# Designing a nanobody against a MarR family regulator

The target was a bacterial DNA-binding transcriptional regulator of the MarR family.

Target sequence: MIEIERSVGFLLAKAYQRACALFKEEFDGYDITPQQFGLLGFLWQQDGLSQAELSQRSQIDRTTMGGLIDRLEKEGLVKRIPHPEDRRAYRIVLTEKGRNLNDELSELAKKVIERFISRITPEEHITLLSILEKLRH

Starting nanobody, numbered sequentially along the chain: EVQLVESGGGVVQPGGSLRLSCAASGFTLSDYVSYWYRQAAGIERELIASIYRGGGTWYVDSVKGRFTISRDNSENTMYLQMNSLRAEDTGLYYCAADNDDPEIDEVYWGQGTLVTVSS

All structures here were computed, so every effect on binding is a prediction rather than a measurement.

## CDR2 and CDR3 around the target's Thr95 and Glu96

The first candidate carried P102D, replacing a CDR3 proline that rested against the target's Gly76, Lys79 and Thr95. It ranked far worse than the starting design. No reliable complex emerged, but aspartate plausibly removed both a nonpolar contact surface and a restraint on the loop's shape.

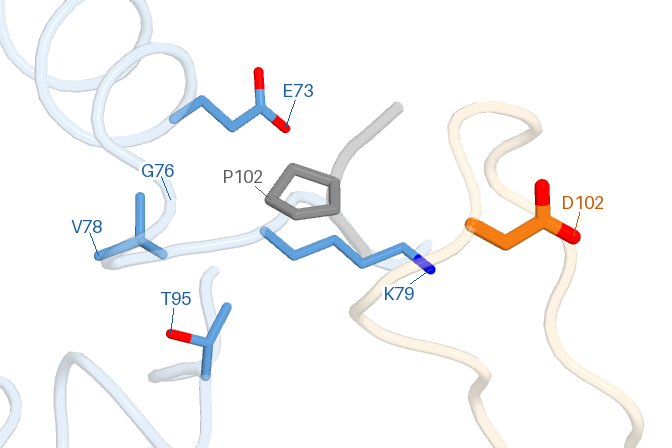
P102D is overlaid on the earlier pose, with the old side chain gray, the new one orange and target residues, including Gly76, Lys79 and Thr95, blue. Throughout, dashed lines are the polar contacts of just the one model drawn; the text follows the consensus of the predictions, so the two can differ.

G54K/D100E changed two binder residues near the target's Glu96. Gly54 in CDR2 bonded to it through the main chain, while Asp100 in CDR3 touched both it and Thr95, hydrogen-bonding to the Glu96 backbone despite their like charges. Predicted binding was much weaker. The binder could not be placed with confidence, and neither mutation could be blamed individually.

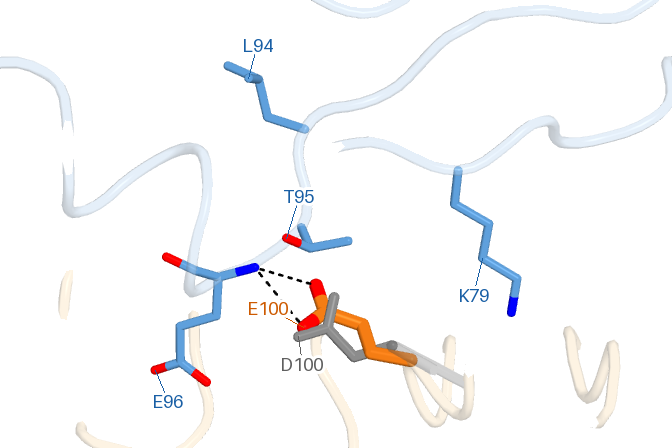
D100E is shown with target Lys79, Thr95 and Glu96.

Y52K/D101E altered CDR2's Tyr52, which lay against the target's Thr95, Glu96 and Arg99, and CDR3's Asp101, whose backbone bonded to target Lys79. This candidate was far inferior by the score and had no dependable pose. Losing the aromatic ring was a possible cause, although the pair left that unresolved.

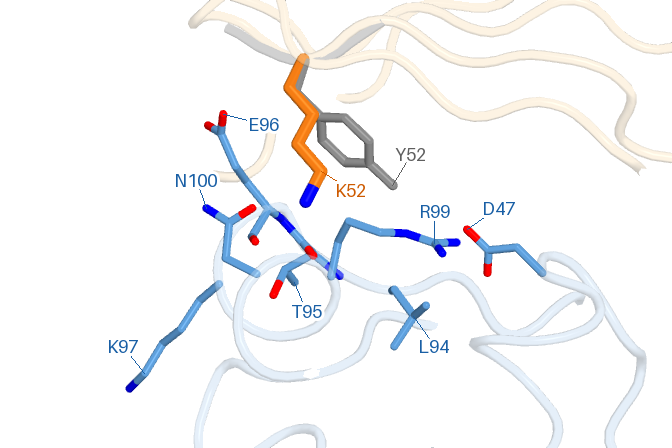
Y52K is overlaid on the earlier pose beside target Thr95, Glu96 and Arg99.

Y52D replaced the same tyrosine alone, putting an acid near the target's Arg99 and Glu96. It was predicted to impair binding severely, and the binding mode became uncertain. Aspartate was probably too short to cover the ring's patch, and Glu96 may have repelled it.

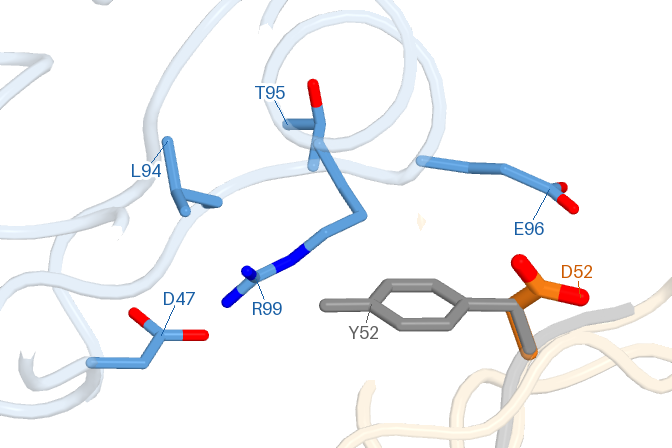
Y52D is superimposed on the earlier pose near target Thr95, Glu96 and Arg99.

## The target strand around Lys79 and Ile81

Y35W enlarged a CDR1 residue that leaned on the target's Ile81. The candidate ranked better and became the running best. Trp35 reached target Val93 as well as Ile81, although the binder's Asp98 lost contact with Ile81. The broader indole likely covered these hydrophobic strand residues more fully.

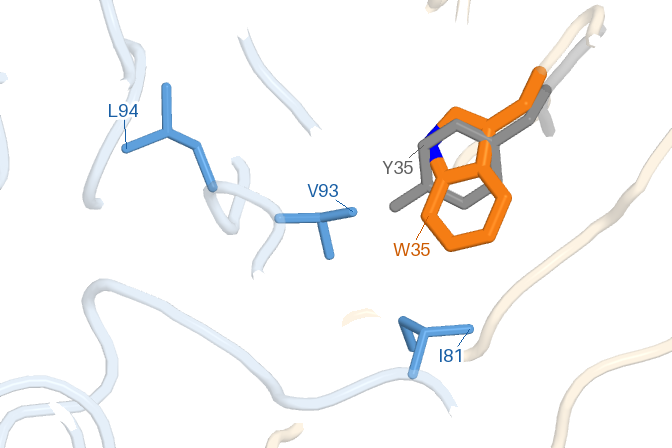
Y35W is shown with target Ile81, Val93 and Leu94.

V107W put a tryptophan in CDR3, where valine had also touched target Ile81. Predicted binding was stronger, and the mutation was carried forward. Trp107 lay against target Pro82 instead, and the binder's Asp98 regained Ile81. Aromatic rings pair well with proline, which may have outweighed a new close approach between binder Glu44 and target Glu53.

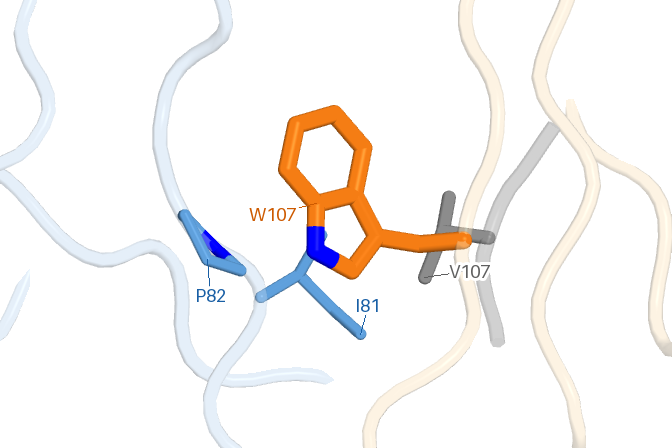
V107W is shown with target Ile81 and Pro82.

D100L/P102M introduced flexible hydrophobic side chains into CDR3. Asp100 had touched target Thr95 and bonded to the Glu96 backbone, while Pro102 had met target Gly76, Lys79 and Thr95. The pair ranked far below the running best and gave no trustworthy pose. Loss of the hydrogen bond, the proline's rigidity or both could have been responsible.

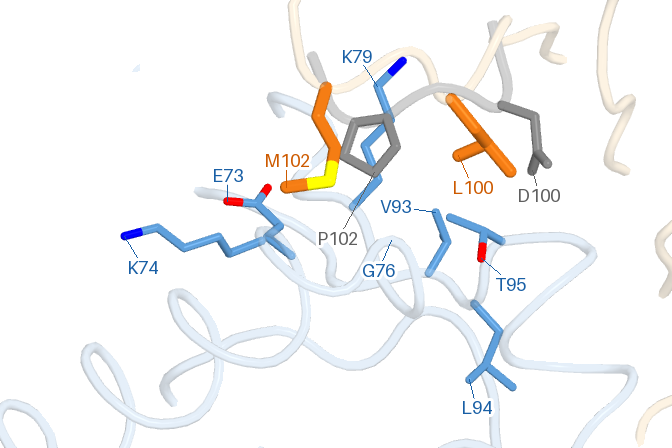
D100L/P102M is overlaid on the earlier pose near target Gly76, Lys79 and Thr95.

R53K/W107V exchanged a CDR2 arginine that only grazed target Glu96 and removed the tryptophan lying on target Pro82. It was superior by the score, so the running best now carried Y35W/R53K. Lys53 remained marginal to the interface, and Val107 returned to target Ile81. The binder's Thr57 gained a backbone hydrogen bond to target Arg99, while its Arg45 and Trp58 lost contact with target Pro84 and Arg99, respectively. Only R53K distinguished this design from the earlier Y35W candidate, suggesting that lysine helped, though its own contacts did not explain how.

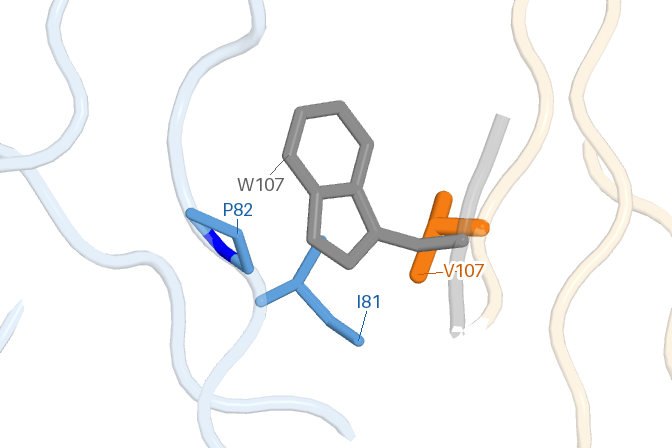
W107V is shown with target Ile81 and Pro82.

D98Q neutralized a CDR3 aspartate that formed a salt bridge with target Lys79. Predicted binding was far weaker. Gln98 touched target Lys79 and Ile81 and bonded to the Arg80 backbone, but the salt bridge was gone. Among other shifts, the binder's Trp35 left Ile81, and its Thr57 and Trp58 lost hydrogen bonds. The new contacts apparently could not make up for the charge pair and these disturbances.

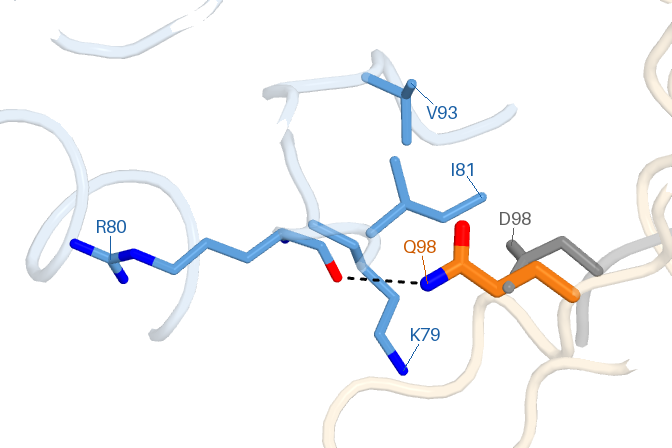
D98Q is shown with target Lys79, Arg80 and Ile81.

## The target surface around Val93 and Leu94

Y52H tested a smaller ring where Tyr52 now hydrogen-bonded to the target's Leu94 backbone, besides contacting Thr95, Glu96 and Arg99. The candidate ranked much worse, with no convincing placement. Aromatic character alone seemed insufficient, perhaps because histidine lacked tyrosine's reach and hydroxyl.

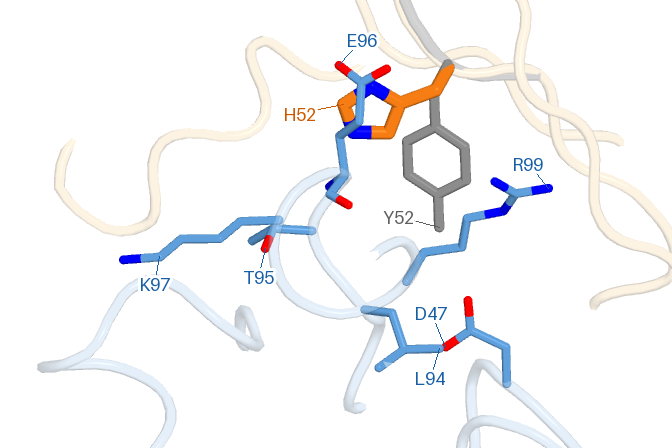
Y52H is overlaid on the earlier pose beside target Leu94, Thr95, Glu96 and Arg99.

W35Y/I104R restored tyrosine where Trp35 spanned target Ile81 and Val93, and replaced a CDR3 isoleucine whose backbone bonded to target Lys79. The result was far inferior by the score. Tyr35 only brushed target Val93 and Leu94. Arg104 kept the backbone bond, but the binder's Pro102 lost target Gly76 and Thr95, and its Thr57 bond disappeared. Reduced hydrophobic coverage and a positive charge near Lys79 may both have contributed.

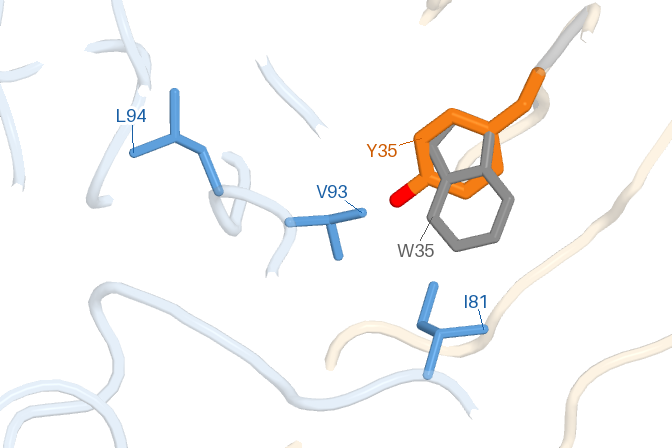
W35Y is shown with target Ile81, Val93 and Leu94.

W35Y/D100E paired that reversion with a longer acid in place of Asp100, which contacted target Thr95 and Glu96. Predicted binding was weaker. Tyr35 scarcely reached target Val93, while Glu100 kept the Thr95 contact and the bond to the Glu96 backbone. The binder's Thr57 and Trp58 lost hydrogen bonds. Poorer packing at position 35 fitted the earlier gain from tryptophan, although D100E could have shared the blame.

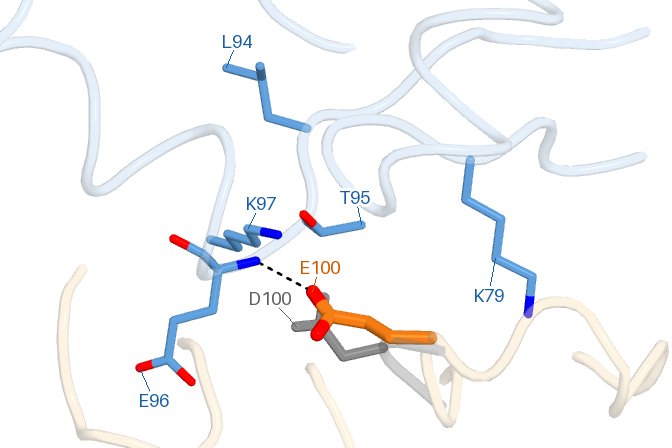
D100E is shown with target Lys79, Thr95, Glu96 and Lys97.

Y52D was then tried on the Y35W/R53K background, removing the tyrosine that met target Leu94, Thr95, Glu96 and Arg99. It again ranked far worse and yielded no reliable complex. The gains elsewhere apparently had not made this tyrosine dispensable.

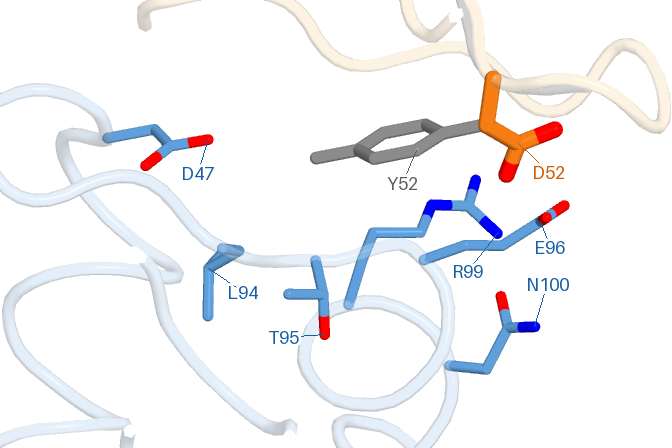
Y52D is overlaid on the earlier pose near target Leu94, Glu96 and Arg99.

W35Y/Y52D combined the same substitution with removal of the indole from target Ile81 and Val93. It was predicted to impair binding greatly, and its pose was unresolved. Y52D alone had done likewise, so the reversion was not needed to explain the result.

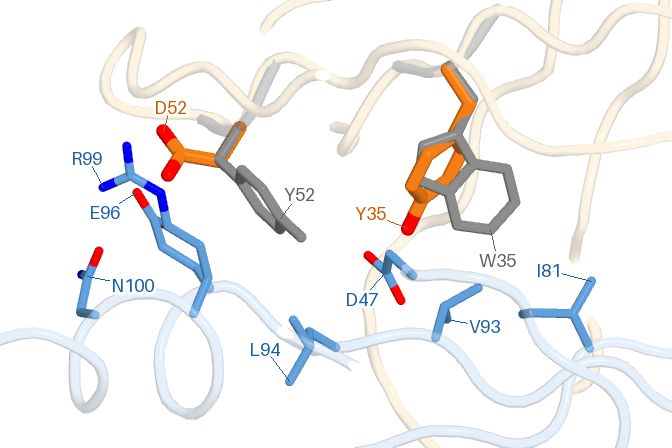
W35Y/Y52D is superimposed on the earlier pose beside target Ile81, Val93, Glu96 and Arg99.

## The target loop at Gln46 and Asp47

W58Y/D105S changed CDR2's Trp58, which rested on target Gln46 and Asp47 and bonded to the Trp44 backbone, along with CDR3's Asp105, which hardly touched target Pro82. Predicted binding was stronger, and both mutations joined the running best. Tyr58 kept the loop contacts and bonded to the Asp47 backbone instead, while Ser105 stayed peripheral. The new bond may have suited the loop better, but neither mutation was tested alone.

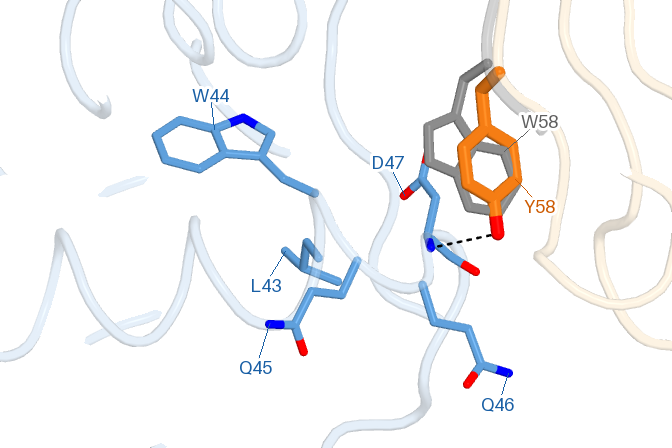
W58Y is shown with target Trp44, Gln46 and Asp47.

Y58H shortened the side chain that now met target Gln46 and Asp47. It ranked worse. His58 contacted target Trp44, Leu94 and Arg99 instead and bonded to the Trp44 backbone. Although other hydrogen bonds appeared, the binder's Asp98 lost its packing against target Lys79, and its Asp100 lost the Thr95 contact and Glu96 bond. Leaving the loop may thus have unsettled CDR3.

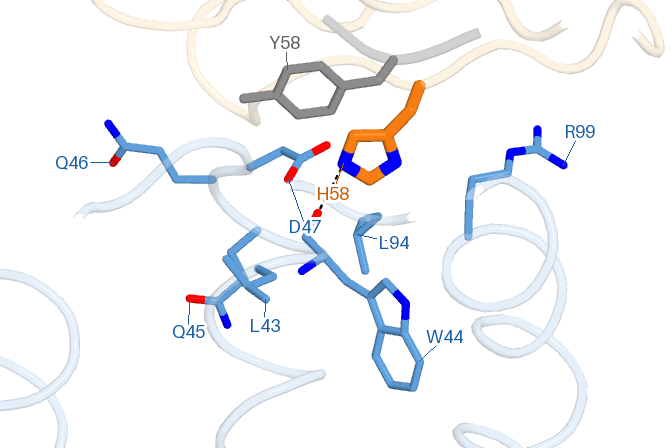
Y58H is shown with target Trp44, Gln46, Asp47, Leu94 and Arg99.

## The whole interface

The best design overall carried Y35W/R53K/W58Y/D105S. It ranked far better than the start, and its interface was predicted with confidence.

Final sequence: EVQLVESGGGVVQPGGSLRLSCAASGFTLSDYVSWWYRQAAGIERELIASIYKGGGTYYVDSVKGRFTISRDNSENTMYLQMNSLRAEDTGLYYCAADNDDPEISEVYWGQGTLVTVSS

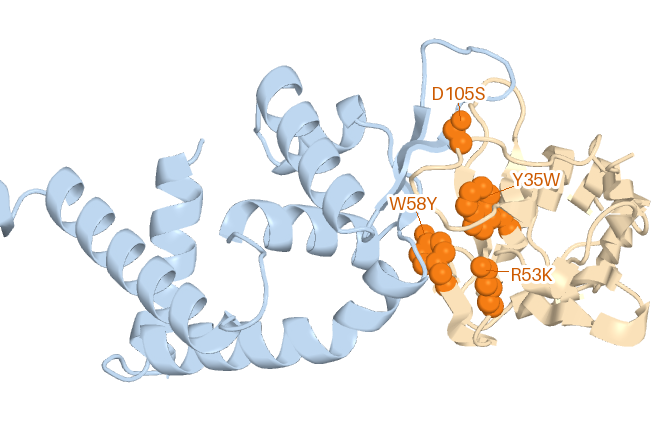
The final complex is shown with the target pale blue, the binder pale orange and the side chains that differ from the start as orange spheres.

The predictions favored a binder with aromatic residues matched to separate patches: tryptophan at position 35 over target Ile81 and Val93, tyrosine at 52 against the target's Leu94 to Arg99 stretch, and tyrosine or tryptophan at 58 on target Gln46 and Asp47. In CDR3, they favored an acid at 98 to pair with target Lys79 and proline at 102. Asp100 was best retained, although it was only ever changed alongside another residue. Position 107 accepted valine or tryptophan, and the peripheral Lys53 and Ser105 belonged to the best combination.

The changes to avoid were charged or smaller side chains at binder position 52, histidine at 58, replacement of Pro102 and loss of the charge at 98, even in exchange for additional contacts.